# Side-chain changes in a minibinder against a Vibrio cytochrome c domain-containing protein

The target is a cytochrome c domain-containing protein from Vibrio.

Target sequence: MNKITPILILATSLAYASISHATPLDSAKQNYQSLCSSCHGKLGHGDGIAANGLKETPSNIYQELNSWFETEAELIDVVLNGNEEMPAWGSVLDQQQVKEIFAYIEHINQDK

Starting binder sequence: EPPLRPPPAGVPFSAEEYAAKMSLSQRKRVFLRLRRAERRGEEMYPEDRSMFAYLRRFLRDRGLLEAVRAQ

This is the structural model for those sequences.
Amino acid sequence: MNKITPILILATSLAYASISHATPLDSAKQNYQSLCSSCHGKLGHGDGIAANGLKETPSNIYQELNSWFETEAELIDVVLNGNEEMPAWGSVLDQQQVKEIFAYIEHINQDK
Amino acid sequence: EPPLRPPPAGVPFSAEEYAAKMSLSQRKRVFLRLRRAERRGEEMYPEDRSMFAYLRRFLRDRGLLEAVRAQ
Repeated sequence: MNKITPILILATSLAYASISHATPLDSAKQNYQSLCSSCHGKLGHGDGIAANGLKETPSNIYQELNSWFETEAELIDVVLNGNEEMPAWGSVLDQQQVKEIFAYIEHINQDK
Repeated sequence: EPPLRPPPAGVPFSAEEYAAKMSLSQRKRVFLRLRRAERRGEEMYPEDRSMFAYLRRFLRDRGLLEAVRAQ
């Protein structure tokens, strides 16, 4: 009964699984799309479908990330602590996850 | 709080055009950051002074300046 060694099959499966795993950018995409995009839009421009239900236009995150008037640390604090109509995300996201979401936004805004 | 950053070299600057891209929330935050820099005597670039003056006027014209200053 012992057929093919389980070790060989297991090792092959692990090697293939290791090749196709989610990157931080993939995780950031999922977090952005599930938590942010309804208000901030597909590209982070503040033009999401839910924006029409808010008193103030959601911020353009891509513009804020590229503004010389604010730092990434200030913007991370806004996400974690919330602001008026924007919920505080600090109970769901940590600082590193927010940085990765910002990197995702920068990534999807490069060229067409 | 980190010091004010130099503006990109050689790029024309208009506070109004730059601020038009900002949400109201961002305009309030940038105004308060520039006010803190002014209060601590930090030397400001011409672009920072222009933006600070524009945002002060913008918030005043909308009746928001005193509420923002109280923060």

All structures and changes in binding described here are computed predictions, not measurements.

## Step 1: Gln26His and Leu59Phe

Versus the running best, initially the starting design, Gln26His with Leu59Phe is predicted to bind far worse. In binder helix 2, Gln26 hydrogen-bonds to target Gln63 and Glu70 and lies against Glu64, whereas binder Leu59, in helix 3, has no lasting target contact. The variant cannot be placed reliably on the target. Losing the glutamine's hydrogen bonds is a plausible cause, but the changes are not separated. Neither is kept.

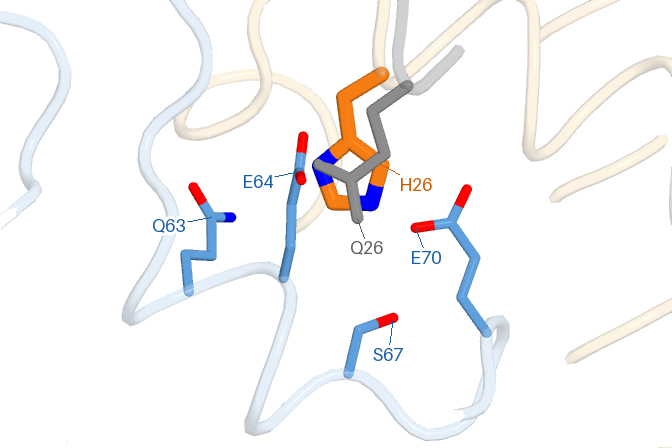
Gln26His is shown with the old side chain in gray, the new one in orange, and target Gln63, Glu64, Ser67 and Glu70 in blue. These views use one predicted model apiece and draw its polar contacts as dashes; the text goes by what most predictions agree on, which may be fewer bonds.

## Step 2: Arg29Met

In the Arg29Met variant, the binder's predicted hold on the target is far weaker. Arg29, in binder helix 2, forms salt bridges with target Glu64 and Glu70 and rests against Val78. Methionine offers a long hydrophobic chain but no charge to pair with these glutamates, which may be why no dependable complex emerges. Arg29 stays.

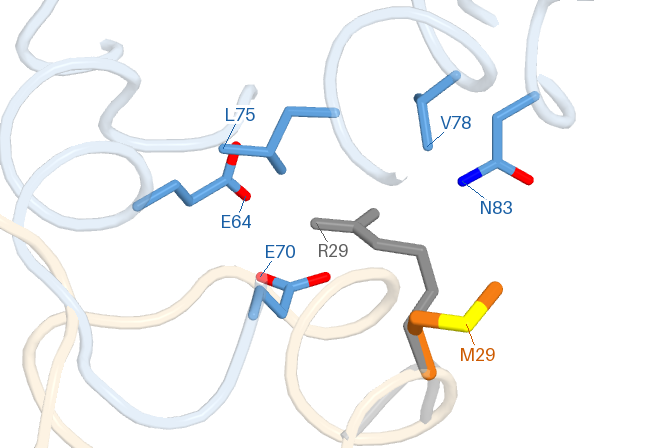
Arg29Met is overlaid on the earlier pose, with target Glu64, Glu70, Leu75, Val78 and Asn83.

## Step 3: Glu1Val and Arg5Ala

The mutant carrying Glu1Val and Arg5Ala is predicted to be strongly affinity-reducing. In the binder's N-terminal loop, Glu1 sits near the similarly charged target Glu74. Binder Arg5 hydrogen-bonds to the target backbone at Ser67, Trp68 and Glu70 and leans on Trp68. The variant has no well-defined binding position. Removing a charge repulsion should do little harm, so suspicion falls on the shortened residue 5, though without proof. Both changes are dropped.

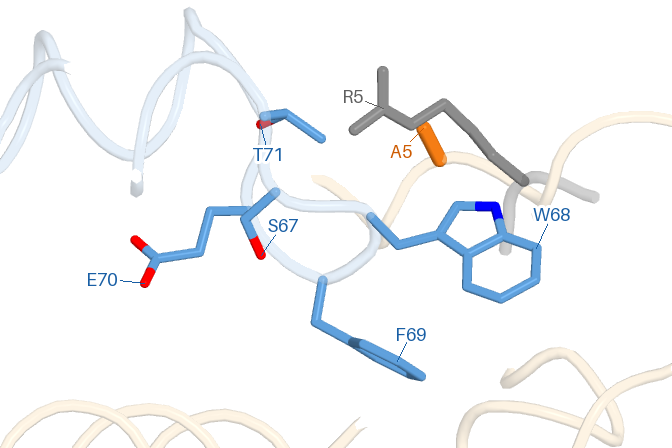
Arg5Ala is shown with target Ser67, Trp68, Phe69, Glu70 and Thr71.

## Step 4: Arg36Phe and Glu47Lys

For the variant with Arg36Phe and Glu47Lys, the computed strength of binding shrinks sharply. Binder Arg36, in helix 2, only grazes target Glu74, and binder Glu47, in helix 3, lies against target Trp68. The variant yields no trustworthy complex, a larger effect than these modest contacts explain. Neither change is carried forward.

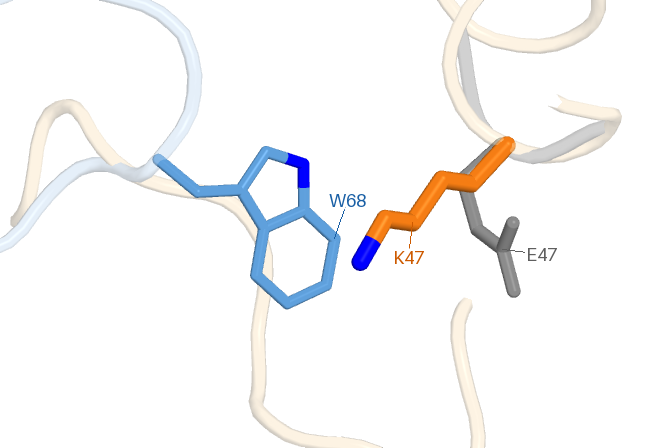
Glu47Lys is overlaid on the earlier pose, beside target Trp68.

## Step 5: Lys21Gly

Versus the running best, Lys21Gly is predicted to bind about equally well. Lys21, in binder helix 1, rests against target Gln63, which glycine scarcely reaches, and binder Gln26 gains packing against target Glu70. The lysine contact appears dispensable, but the starting design remains the running best.

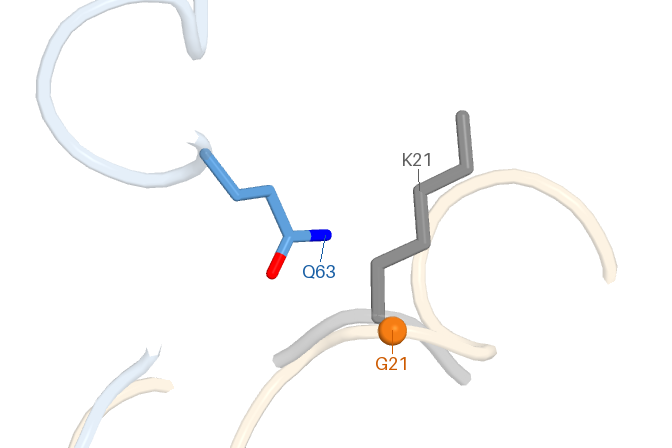
Lys21Gly is shown beside target Gln63.

## Step 6: Arg5Tyr

In the Arg5Tyr variant, the binder's modelled hold on the target is much weaker. The loop arginine's bonds to the target backbone at Ser67, Trp68 and Glu70 give way to an uncertain placement of the whole binder. A rigid, neutral ring probably cannot reach backbone carbonyls as a flexible, positively charged donor can. The change is discarded.

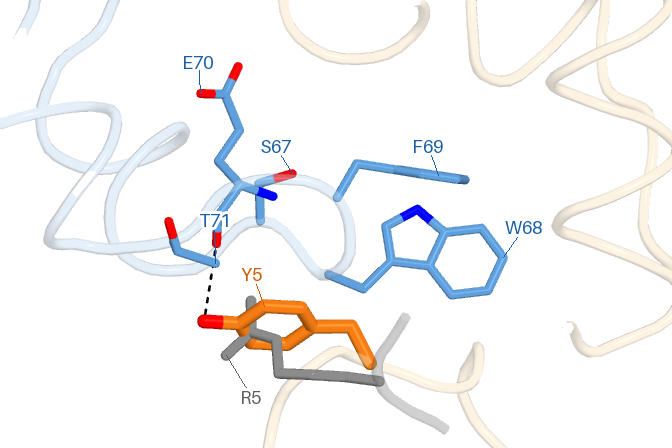
Arg5Tyr is shown with target Ser67, Trp68, Phe69, Glu70 and Thr71.

## Step 7: Arg5Lys and Ser23Ala

The prediction classes Arg5Lys with Ser23Ala as affinity-enhancing. Binder Lys5 still bonds to the target backbone at Ser67 and Glu70 and lies against Trp68, although the bond to the Trp68 backbone goes. In the loop before binder helix 2, Ser23 only brushes target Thr57, Ser59 and Glu64, whereas alanine settles against Ser59. Binder Gln26 gains packing on target Glu70, and binder Ser25 loses its hydrogen bond to target Asn83.

Lysine seems to preserve the arginine's role while alanine may fit more snugly, but neither can be credited alone. Both changes enter the running best.

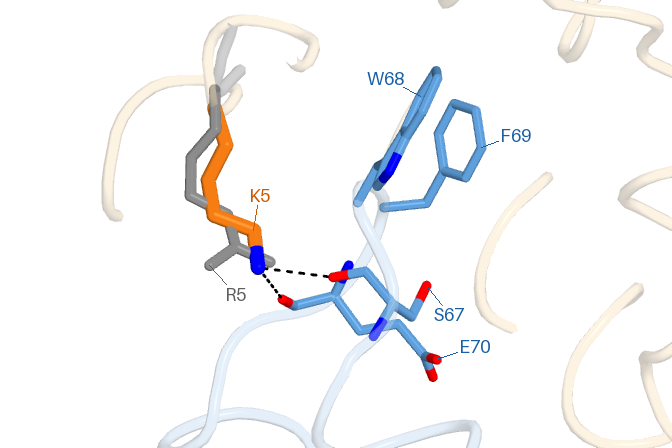
Arg5Lys is shown with target Ser67, Trp68, Phe69 and Glu70.

## Step 8: Gln26His and Ser50Ala

With Gln26His and Ser50Ala, the predicted strength of binding shrinks. Binder His26 keeps the hydrogen bond to target Glu70 and the packing on Glu64 and Glu70, but misses the bond to Gln63. Binder Arg29 also loses its salt bridge to target Glu70. Position 50, in binder helix 3, has no stable target contact before or after, so the histidine is the likelier cause. Neither change is kept.

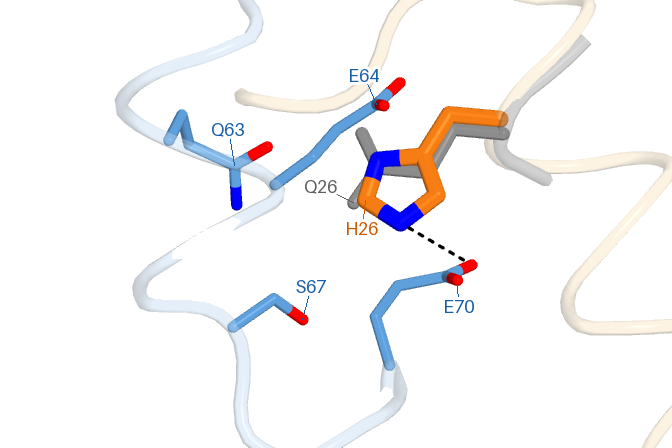
Gln26His is shown with target Gln63, Glu64, Ser67 and Glu70.

## Step 9: Phe13His

Versus the running best, Phe13His is expected to bind far worse. Phe13, in the binder's N-terminal loop, nestles against target Trp68 and Phe69, and with histidine there the binder finds no reliable position. The smaller, more polar ring presumably suits this hydrophobic patch poorly. Phe13 stays.

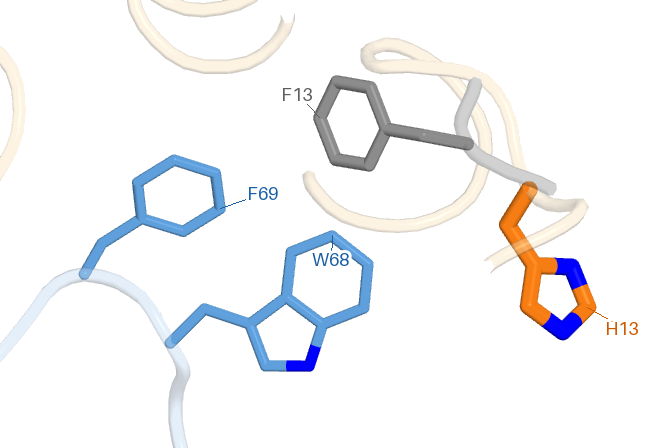
Phe13His is overlaid on the earlier pose, with target Trp68 and Phe69.

## Step 10: Phe13Gln and Arg36Tyr

In the variant with Phe13Gln and Arg36Tyr, the binder's predicted hold is far weaker. The first change removes the ring that meets target Trp68 and Phe69. The second removes a salt bridge that binder Arg36 makes with target Glu74 in the running best. Either loss could matter, and the complex is too uncertain to show new contacts. Both changes are dropped.

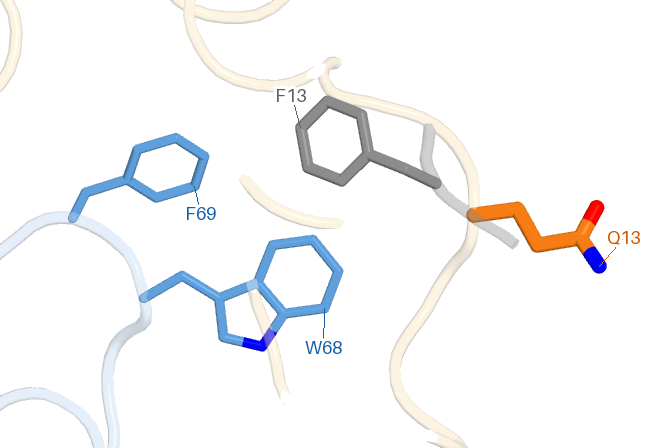
Phe13Gln is overlaid on the earlier pose, with target Trp68 and Phe69.

## Step 11: Lys21Leu and Arg33Ile

The mutant carrying Lys21Leu and Arg33Ile is computed to be strongly affinity-reducing. Binder Lys21 now only skims target Gln63, while Arg33, in binder helix 2, forms a salt bridge with target Glu74. No convincing bound arrangement is found for the variant. Because position 21 tolerates glycine, the lost charge pair is the more probable cause, although leucine could do harm of its own. The running best is unchanged.

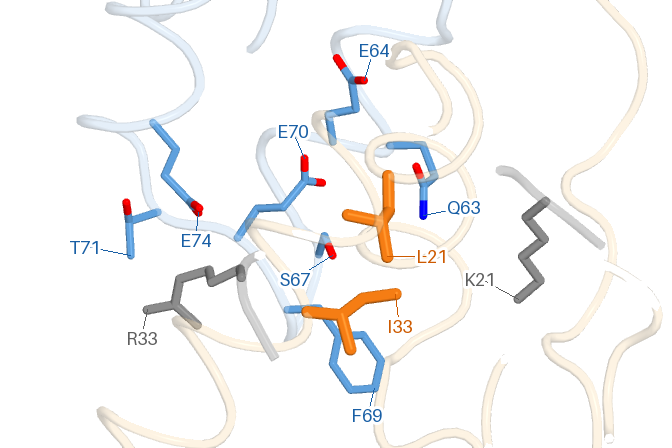
Arg33Ile and Lys21Leu are overlaid on the earlier pose, with target Gln63, Glu64, Ser67, Phe69, Glu70, Thr71 and Glu74.

## Step 12: Met51Ile

For the Met51Ile variant, the modelled strength of binding shrinks. Either side chain reaches target Phe69 from binder helix 3, and in the variant binder Met22 does too. However, binder Lys5 loses its bond to the backbone of target Ser67, and binder Glu47 leaves target Trp68. A branched side chain may seat the binder differently from flexible methionine. Met51 is retained.

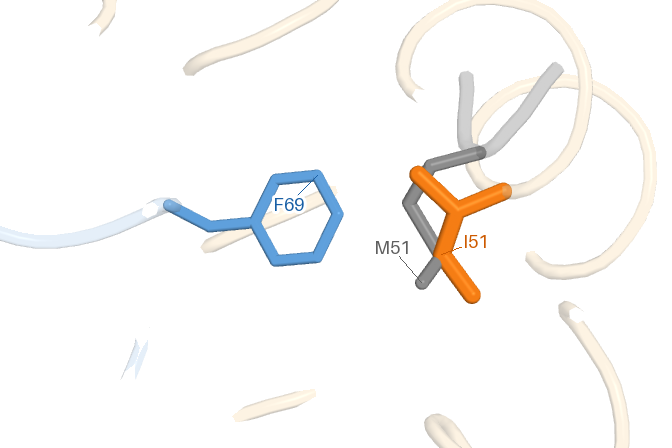
Met51Ile is shown beside target Phe69.

## Step 13: Arg29Gln

Versus the running best, Arg29Gln is predicted to bind far worse. Glutamine can donate hydrogen bonds, but cannot replace the arginine's salt bridges to target Glu64 and Glu70, and the binder's placement becomes unreliable. Together with Arg29Met, this suggests that the site needs positive charge and reach. Arg29 stays.

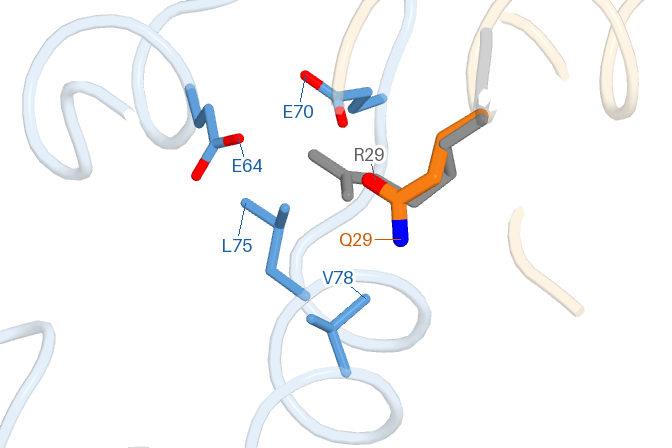
Arg29Gln is overlaid on the earlier pose, with target Glu64, Glu70, Leu75 and Val78.

## Step 14: Asp48Gln

In the Asp48Gln variant, the binder's predicted hold on the target is stronger. Asp48, in binder helix 3, hardly reaches target Phe69, whereas glutamine lies against it. The longer, neutral side chain probably covers the ring better, and it removes a negative charge near an acidic surface. Packing is lost between binder Gln26 and target Glu70, and between binder Glu47 and target Trp68. The change joins Arg5Lys and Ser23Ala in the running best.

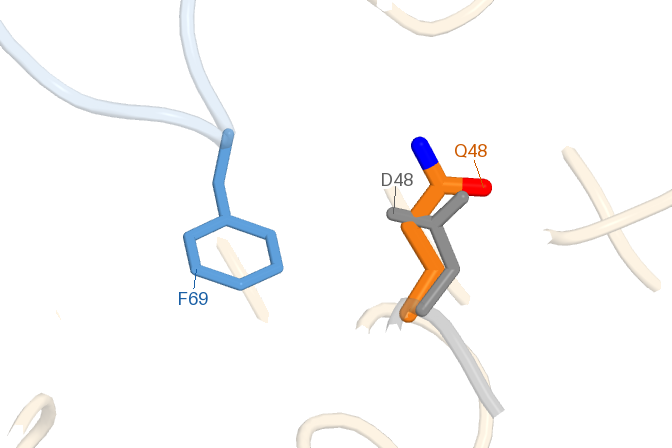
Asp48Gln is shown beside target Phe69.

## Step 15: Gln26Tyr

The prediction classes Gln26Tyr as strongly affinity-reducing. Tyrosine lies against target Glu64 and Glu70, but trades the glutamine's hydrogen bonds to Gln63 and Glu70 for a bond to Ser67. Binder Lys5 and Tyr18 lose their bonds to the target backbone at Glu70 and Trp68, respectively, and binder Val11 leaves target Trp68.

New packing of binder Pro2, Leu4 and Tyr18 on target Thr71, Phe69 and Gln63, respectively, does not compensate. The bulky ring seems to displace the surrounding polar network, and it is not kept.

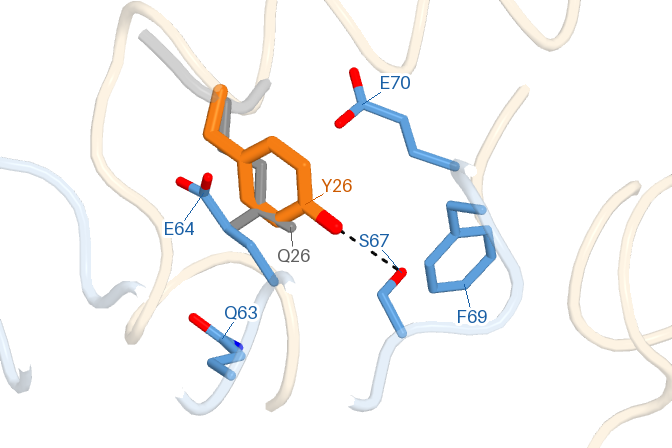
Gln26Tyr is shown with target Gln63, Glu64, Ser67, Phe69 and Glu70.

## Step 16: Lys28His

For the Lys28His variant, the expected strength of binding falls steeply. Lys28, in binder helix 2, forms salt bridges with target Glu56 and Glu84. Histidine makes no lasting contact, probably because it is shorter and mostly uncharged. Binder Arg29 gains packing on target Glu70, but binder Gln26 loses its bond to target Gln63, and binder Gln48 its packing on target Phe69. Lys28 stays.

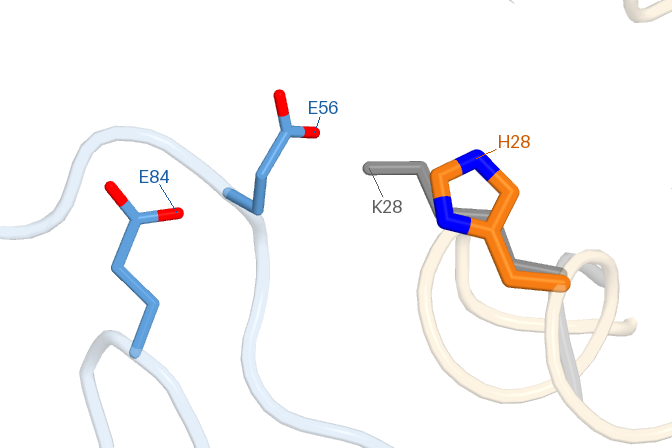
Lys28His is shown with target Glu56 and Glu84.

## Step 17: Val11Ala and Met51Leu

Versus the running best, Val11Ala with Met51Leu is predicted to bind much worse. Val11, in the binder's N-terminal loop, touches target Trp68, a contact alanine does not maintain. Binder Leu51 meets target Phe69 as methionine does, while binder Gln26 loses its bond to target Gln63. Reduced cover of the tryptophan and branching at position 51 could each contribute. Both changes are discarded.

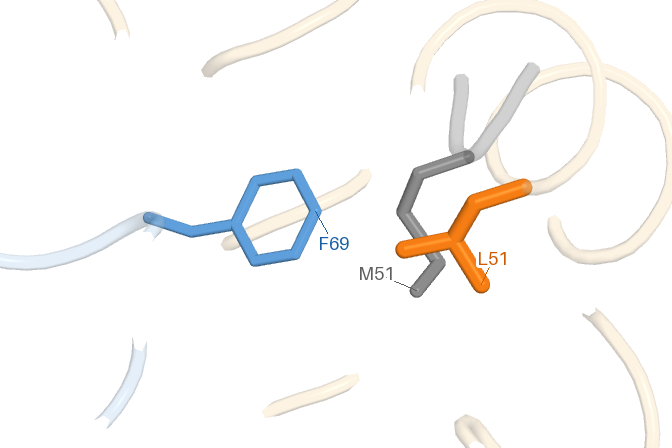
Met51Leu is shown beside target Phe69.

## Step 18: Phe13Trp

In the Phe13Trp variant, the binder's computed hold is far weaker. Phenylalanine spans target Trp68 and Phe69, whereas tryptophan engages only Trp68. Binder Val11 loses its packing there, and binder Lys5 and Gln26 lose their respective bonds to target Ser67 and Gln63. Binder Met22, Arg29 and Glu47 gain packing on target Phe69, Glu70 and Trp68, respectively, suggesting that the larger ring shifts the interface. Phe13 is retained.

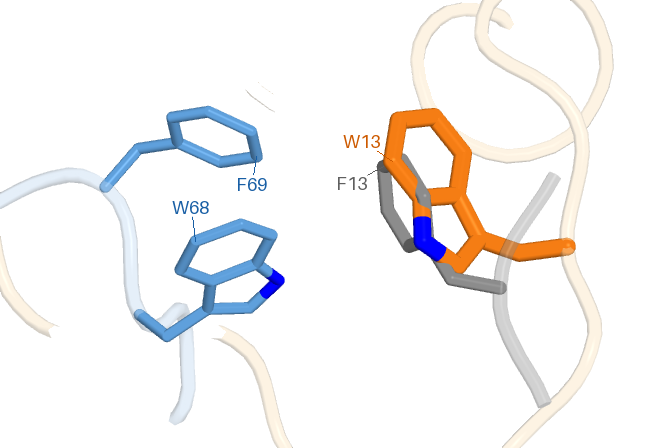
Phe13Trp is shown with target Trp68 and Phe69.

## Step 19: Tyr18Glu

The Tyr18Glu mutant is predicted to be affinity-reducing. Tyr18, in binder helix 1, hydrogen-bonds to the backbone of target Trp68 and rests on Trp68 and Phe69. Glutamate holds no contact, plausibly because it supplies neither a ring nor a donor. Binder Val11 and Gln48 lose their packing on this aromatic patch, although binder Met22 and Glu47 move onto it. At target Gln63, binder Lys21 gains packing while binder Gln26 loses its hydrogen bond. The change is dropped.

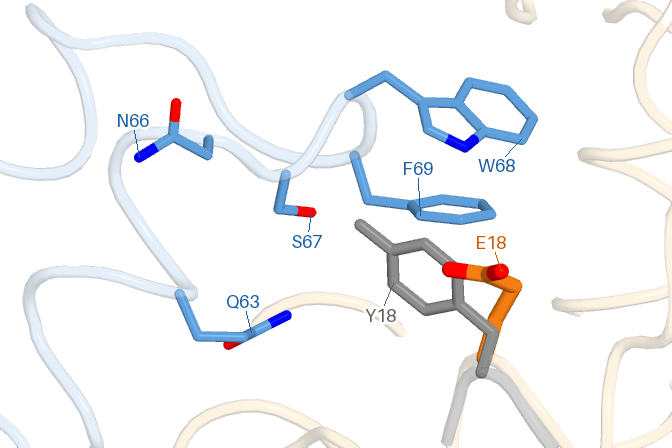
Tyr18Glu is shown with target Gln63, Asn66, Ser67, Trp68 and Phe69.

## The design with Arg5Lys, Ser23Ala and Asp48Gln

The best design overall comes from step 14 and carries Arg5Lys, Ser23Ala and Asp48Gln. It is predicted to bind far better than the starting design, and its interface is modelled with confidence.

Final binder sequence: EPPLKPPPAGVPFSAEEYAAKMALSQRKRVFLRLRRAERRGEEMYPEQRSMFAYLRRFLRDRGLLEAVRAQ

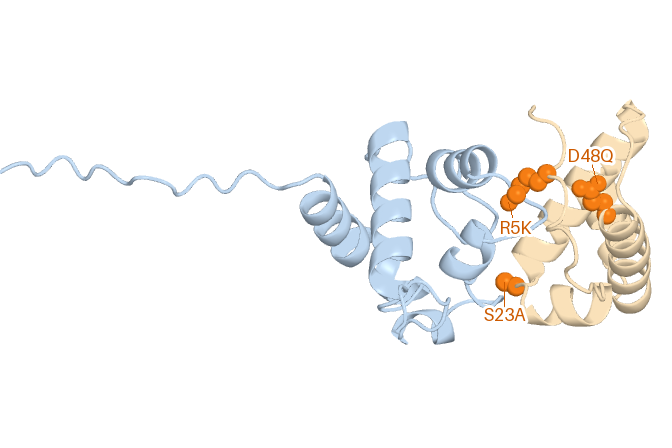
The final complex is shown with the target in pale blue, the binder in pale orange and the side chains that differ from the start as orange spheres.

## What this target wants from a binder

The predictions favor close-fitting cover of target Trp68 and Phe69. Binder Pro7, Pro8 and Val11 meet the tryptophan, binder Val30, Gln48 and Met51 meet the phenylalanine, and binder Phe13 and Tyr18 span both. Among the residues tried, the preferences are phenylalanine at 13, tyrosine at 18, neutral glutamine at 48 and unbranched methionine at 51.

Around this patch, they favor long, positive side chains: binder Lys28 for target Glu56 and Glu84, binder Arg29 for target Glu64 and Glu70, and probably binder Arg33 for target Glu74. Position 5 suits a flexible, positive donor to the target backbone, with lysine favored when accompanied by alanine at 23. Position 26 suits glutamine, whose amide links target Gln63 and Glu70.

The predictions argue against neutralizing these positive residues, placing rings at 26, changing the size or polarity of Phe13, or putting acidic side chains at 18 or 48. Extra packing elsewhere generally fails to make up for a disrupted network of hydrogen bonds and salt bridges.